Side-chain replacements in a nanobody against a bacterial SnoaL-like protein

The target is a bacterial SnoaL-like domain-containing protein: MDLDILTQPAVRLAIEALQHGDHAGWMAQFSADATLTDDGLPANFHKFSEHAMGHERFTSIDRVENHGLDVYGGFHSDRWGDFNTYFKFQLDVNGKIRQLDIGQDS

The starting binder is a nanobody: EVQLVESGGGLVQAGGSLRLSCAASGFTVSSYIMGWYRQAPGKQRVVVASINRNGIINYANSVKGRFTISRDNAKNTVYLQMNSLKPEDTAVYYCARLLNTFLGEVDSWGQGTQVTVSS

Predicted starting complex, target first:
Amino acid sequence: MDLDILTQPAVRLAIEALQHGDHAGWMAQFSADATLTDDGLPANFHKFSEHAMGHERFTSIDRVENHGLDVYGGFHSDRWGDFNTYFKFQLDVNGKIRQLDIGQDS
Amino acid sequence: EVQLVESGGGLVQAGGSLRLSCAASGFTVSSYIMGWYRQAPGKQRVVVASINRNGIINYANSVKGRFTISRDNAKNTVYLQMNSLKPEDTAVYYCARLLNTFLGEVDSWGQGTQVTVSS
Repeated sequence: MDLDILTQPAVRLAIEALQHGDHAGWMAQFSADATLTDDGLPANFHKFSEHAMGHERFTSIDRVENHGLDVYGGFHSDRWGDFNTYFKFQLDVNGKIRQLDIGQDS
Repeated sequence: EVQLVESGGGLVQAGGSLRLSCAASGFTVSSYIMGWYRQAPGKQRVVVASINRNGIINYANSVKGRFTISRDNAKNTVYLQMNSLKPEDTAVYYCARLLNTFLGEVDSWGQGTQVTVSS
């Protein structure tokens, strides 16, 4: 999978960590107070991070929008199988991810 | 009290069709992620289809093109139309209300309805 399409460094490093199940590398890209939504509803960021690492990953990066912050692609979950997803990132002034919005894309 | 009541299961020959219904009470189906799961004998309960609050639908690969999830907000009911049924579709089918997609947390299950597909 070619991650060079991911032009925002925090986004590329976060998705790279996700692809390798690297919990520490993933967390390093987020602010201490980072928030998560799942399908538009608040979700527990730390619980998602623990569950996803080693079990969920992109299978393709189909497009990137919003200046490198909105990532769309095919996604695999060990529990749920394959589906299309979006990961939409918001950065703070220090370049850390302060909010992640994820959900199913059709 | 949240309740999910499935109906529409039964015995059908391979190639046939069934429509499952999930009548919900105690909440509004359009305000949640709703899903259909199935559990074959000796197997884990697995997701078959889901519909989120915005109407975005996902299907397990094994049922794509054959099964259709829909909802009727006026009747507070979710449906699973199952076409071109195969013996491997035999399972207990459960309606579920999900808290989230990626974690896959289910906070309410129906009692299930049996679907048996004979060859």

The site includes the target's acidic Asp38 and Asp39, a helix bearing Lys47, Phe48 and His51, a stretch from Arg79 through Trp80 to Phe83, and a strand running from Ile102 to Gln104. The nanobody meets it mainly with two of its binding loops, CDR2 and CDR3. Numbering is sequential along each chain and follows no antibody scheme.

Nothing here is measured: the structures and all effects on binding are a model's predictions. Each candidate makes a replacement in the best nanobody so far, the incumbent, and is compared with it.

The first candidate, Ile56→Thr in CDR2, leaves predicted affinity about the same. Isoleucine rests against the target's Gln104 and Ser106, which the smaller threonine only grazes. Elsewhere CDR2 loses contacts while CDR3 gains some, so the changes may cancel. The starting design remains the incumbent.

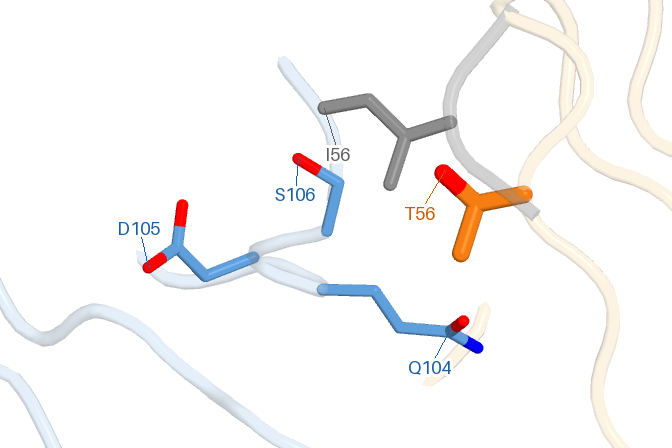
Ile56→Thr beside target Gln104 and Ser106, with the old side chain in gray, the new one in orange and target residues in blue. Here and below, any dashes link polar atoms that lie close in one sampled model; the discussion ignores those that don't recur across predictions.

With Asn58→Leu, also in CDR2, predicted affinity increases greatly. Asparagine lies against the target's Phe83 and Gln104 and forms a hydrogen bond to the latter. Leucine gives up that bond, keeps both neighbours and also reaches target Trp80. A nonpolar side chain probably suits these aromatic rings better than an amide, which must shed water to sit there. This candidate becomes the incumbent.

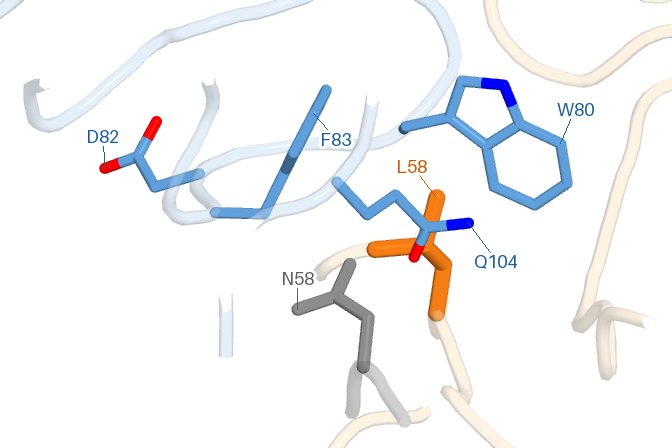
Asn58→Leu with target Trp80, Phe83 and Gln104.

In CDR3, Leu103→Phe decreases predicted affinity sharply. Leucine sits against Lys47 and His51 of the target helix, while its backbone bonds to target Asp38 and Arg79. Phenylalanine meets target Phe48 instead and loses the Asp38 bond. The rigid ring seems unable to occupy the same place without disturbing the backbone. Leu103 stays.

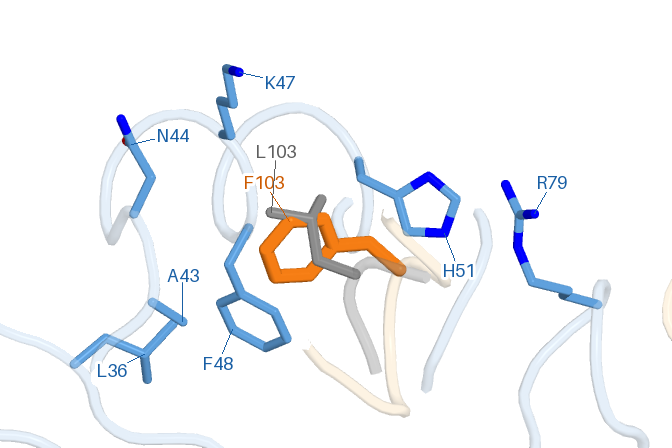
Leu103→Phe with target Lys47, Phe48, His51 and Arg79.

The next candidate carries Asn100→Lys in CDR3, and predicted affinity decreases. Asparagine touches target Asp38. Lysine keeps that contact, extends to target Leu41 and Ala43, and bonds to the backbone of target Pro42. Meanwhile, binder Leu103 loses target His51. That loss, or the cost of fixing a long, flexible chain in place, may outweigh the additions, so extra contacts alone are a poor guide. The incumbent is unchanged.

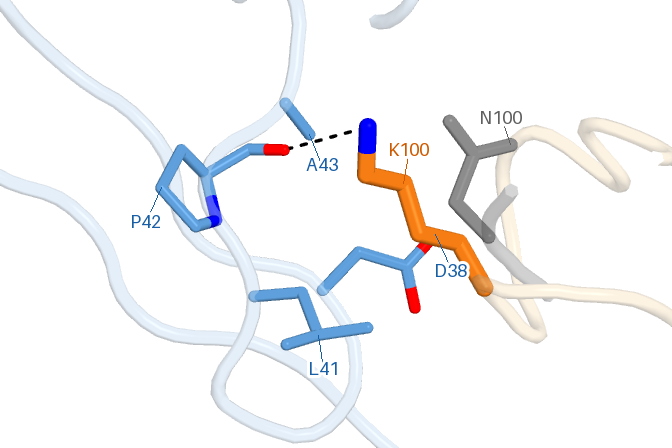
Asn100→Lys with target Asp38, Leu41, Pro42 and Ala43.

Back in CDR2, Leu58→Pro brings a large decrease in predicted affinity. Proline still touches target Gln104 but no longer reaches the Trp80 and Phe83 rings, and it may also constrain the nanobody's backbone unfavorably. This supports the idea that leucine helps by covering the aromatic patch, and leucine is retained.

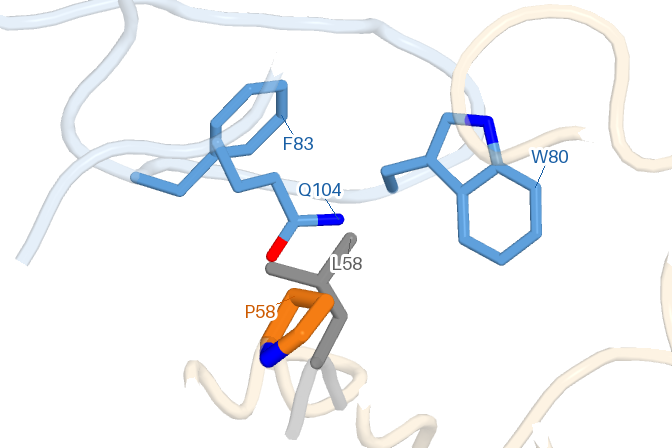
Leu58→Pro with target Trp80, Phe83 and Gln104.

Leu98→Ile, near the start of CDR3, makes no appreciable difference to predicted affinity. Leucine touches target Trp80, whereas isoleucine has no lasting contact with the target. New contacts from binder Thr101 to target Gln104 and from binder Phe102 to target Phe87 may compensate, or the lost contact may matter little. The replacement is not carried forward.

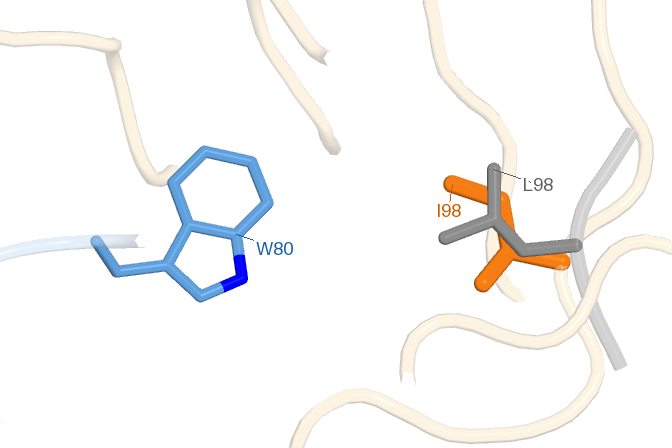
Leu98→Ile with target Trp80.

When Phe102→Ile is made in CDR3, predicted affinity increases. Phenylalanine lies in a largely nonpolar pocket, touching the target's Asp38, Phe48, Phe75, Phe83, Thr85, Ile102 and Gly103. Isoleucine lets go of Phe48, Phe75 and Thr85, but its backbone now bonds to target Arg79 and Trp80 as well as Asp38. Binder Asn100 also gains a bond to the backbone of target Pro42 and contact with Ala43, and the nanobody's framework residue Asn61 meets target Gly81. The smaller side chain plausibly lets the loop settle more closely. This is the new incumbent, carrying Leu58 and Ile102.

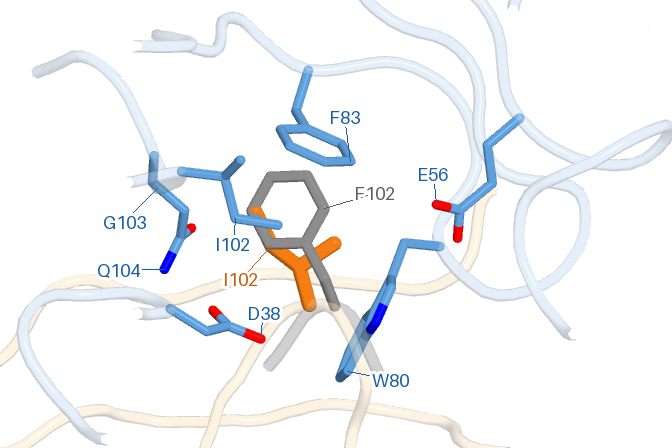
Phe102→Ile with the target's Asp38, Trp80, Phe83, Ile102 and Gly103.

Asn100→Lys is tried again on this incumbent, and predicted affinity decreases greatly. Asparagine now fits against the target's Asp38 and Ala43 and bonds to its Pro42 backbone, so there may be more to lose than before. However, the model cannot place the lysine variant reliably on the target, which leaves any structural explanation uncertain. Asn100 is kept.

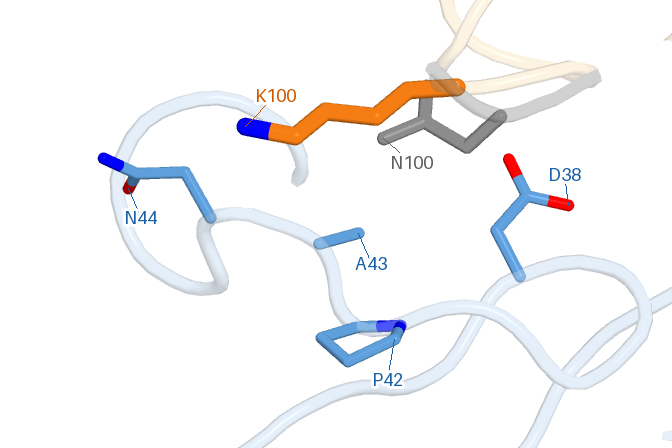
Asn100→Lys with target Asp38, Pro42, Ala43 and Asn44.

At the same position, Asn100→Gly produces a steep decrease in predicted affinity. Without a side chain, the residue loses target Pro42 and Ala43 and hardly reaches Asp38. Binder Ile102 also loses its backbone bonds to target Arg79 and Trp80. Since both a longer and a smaller residue fare worse, asparagine may have the size and polarity to brace this loop. The incumbent stands.

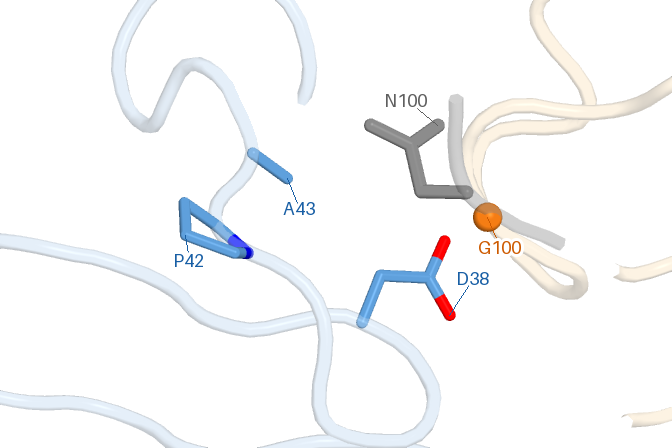
Asn100→Gly with target Asp38, Pro42 and Ala43.

Next door in CDR3, Leu99→Trp decreases predicted affinity. Leucine only brushes the target's Leu41 and Pro42, and tryptophan only brushes Leu41. Such marginal contacts do not explain the result. Leu99 remains.

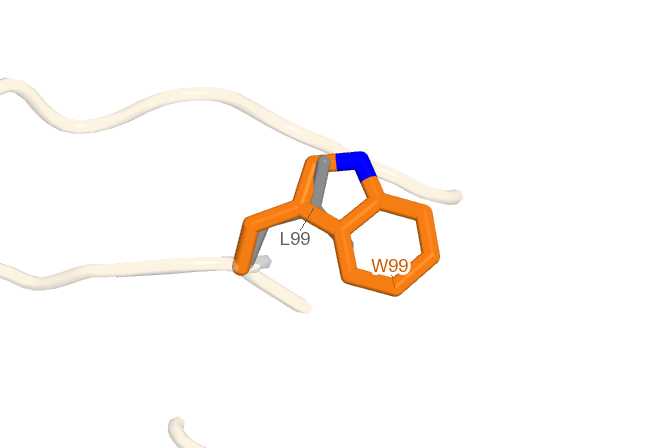
Leu99→Trp, with no target residue near enough to be drawn.

For Ile102→Asp in CDR3, predicted affinity decreases by a large margin. Aspartate touches target Phe48 but abandons isoleucine's packing, including that with the target's Phe83, Ile102 and Gly103, and loses the backbone bond to Trp80. It also places a negative charge near target Glu56. Burying a charge among nonpolar groups is costly, and a like charge nearby probably adds to the penalty. The nanobody keeps isoleucine.

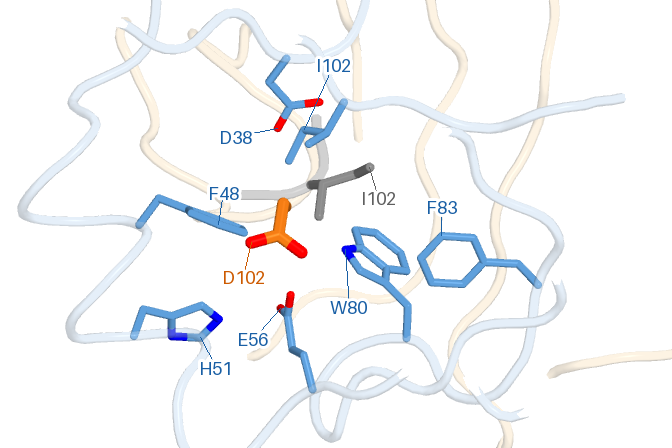
Ile102→Asp with the target's Phe48, Glu56, Trp80, Phe83 and Ile102.

With Leu98→Met in CDR3, predicted affinity increases. In the current incumbent leucine has no persistent contact with the target, and methionine makes none either, so the contacts offer no explanation. An effect on the loop's own packing or shape is possible, but that is conjecture. The candidate becomes the incumbent, adding Met98 to Leu58 and Ile102.

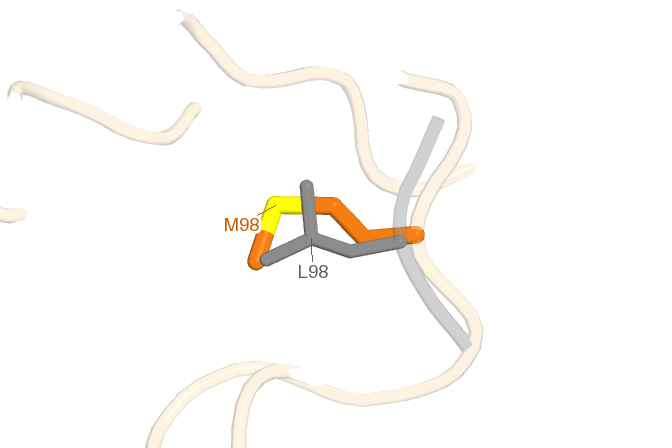
Leu98→Met, with no target residue close enough to appear.

Leu103→Ile moves a branch in this CDR3 side chain, and predicted affinity decreases. Leucine here spans the target's Lys47, Phe48 and His51. Isoleucine preserves the backbone bonds to target Asp38 and Arg79 but touches only Phe48 on the helix, and binder Asn100 loses its bond to target Pro42. As with phenylalanine, Lys47 and His51 drop out, suggesting that shape matters here beyond being nonpolar. Leucine is retained.

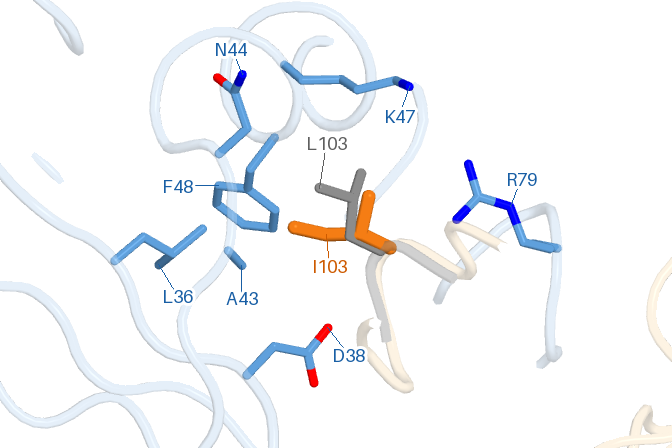
Leu103→Ile with target Asp38, Lys47, Phe48 and Arg79.

One step along CDR3, Gly104→Glu decreases predicted affinity sharply. Glycine scarcely meets target Asp38 and Arg79. Glutamate lies against target Arg79 and Trp80 and forms a salt bridge with the arginine, which looks attractive in isolation. Yet binder Asn52 loses its hydrogen bond to target Asp39, binder Thr101 its packing on that residue, and binder Asn100 its bond to target Pro42. Making room for a side chain may displace the surrounding loops. Glycine stays.

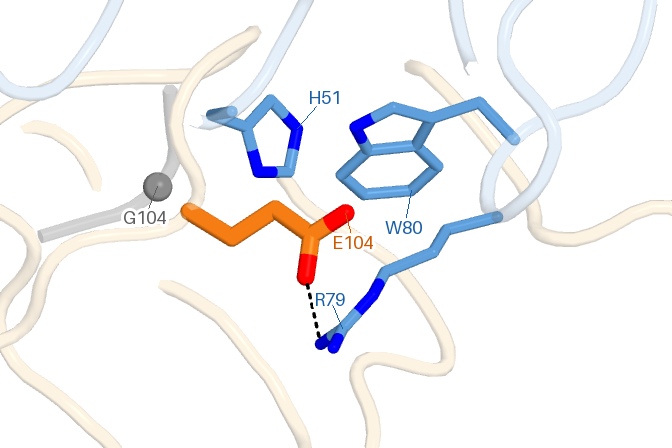
Gly104→Glu with target His51, Arg79 and Trp80.

Trimming a carbon with Ile102→Val in CDR3 gives a decrease in predicted affinity. Valine still contacts the target's Asp38, Phe83 and Ile102, and its backbone remains well bonded, but it falls short of target Gly103. Binder Ser50 and Thr101 also lose contacts with target Trp80. Valine probably underfills the pocket, and the incumbent is kept.

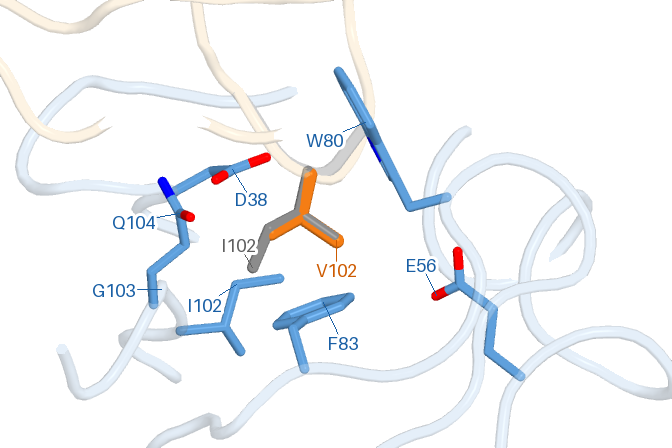
Ile102→Val with the target's Asp38, Trp80, Phe83, Ile102 and Gly103.

With Gly104→Trp in CDR3, predicted affinity decreases greatly. The ring settles against target Arg79 and Trp80, where glycine makes little or no contact. Elsewhere, binder Ser50 parts from target Trp80, and binder Lys64 and Asn100 lose their bonds to the target backbone at Asp82 and Pro42, respectively. Charged and aromatic replacements both disrupt other contacts, which suggests that the loop depends on glycine's small size or backbone freedom. This candidate is set aside.

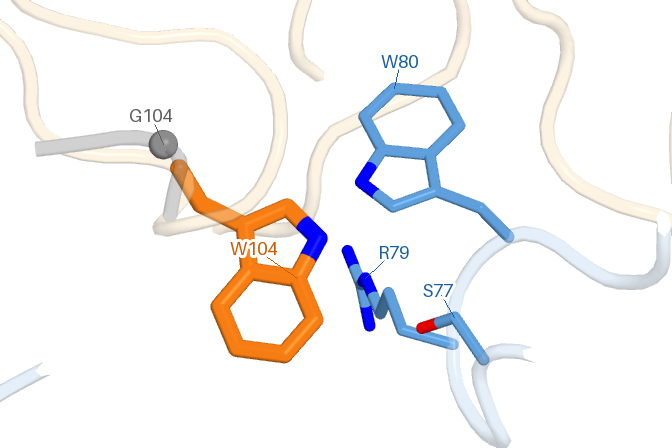
Gly104→Trp with target Ser77, Arg79 and Trp80.

The best design overall is Asn58→Leu + Leu98→Met + Phe102→Ile. Its predicted affinity is far higher than that of the starting nanobody, and its interface is modelled with confidence.

Its sequence is: EVQLVESGGGLVQAGGSLRLSCAASGFTVSSYIMGWYRQAPGKQRVVVASINRNGIILYANSVKGRFTISRDNAKNTVYLQMNSLKPEDTAVYYCARMLNTILGEVDSWGQGTQVTVSS

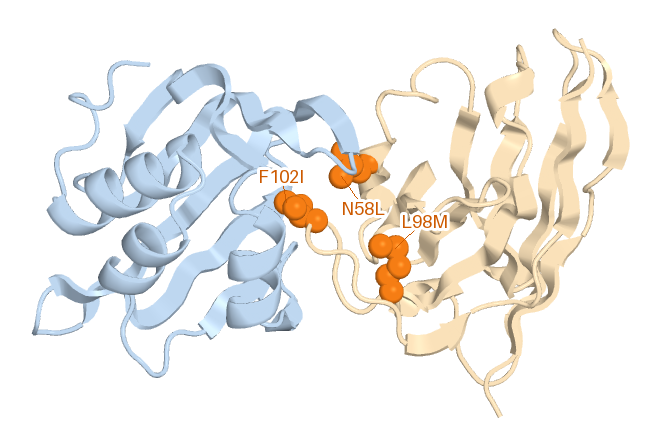
The whole final complex, with the target in pale blue, the nanobody in pale orange and side chains that differ from the start as orange spheres.

Against this target, the predictions favor a binder whose CDR3 backbone, at positions 101 to 103, forms hydrogen bonds with target Asp38, Arg79 and Trp80, supported by nonpolar side chains of matching shape. Among the residues tried, binder position 102 does best with isoleucine in the pocket, position 103 with leucine against the helix, and position 58 with leucine across target Trp80 and Phe83. The predictions also favor asparagine at 100, glycine at 104 and, for reasons the contacts do not reveal, methionine at 98 and leucine at 99. Binder Asn52 bonds to target Asp39 and binder Glu105 pairs with target Lys47, though no candidate tests their worth.

The predictions disfavor a negative charge at binder position 102, a ring or a shifted branch at 103, proline at 58, lysine or glycine at 100, and added bulk at 99 or 104. They give little reward for a new contact, even a salt bridge, when it comes at the expense of the fit of the surrounding loops.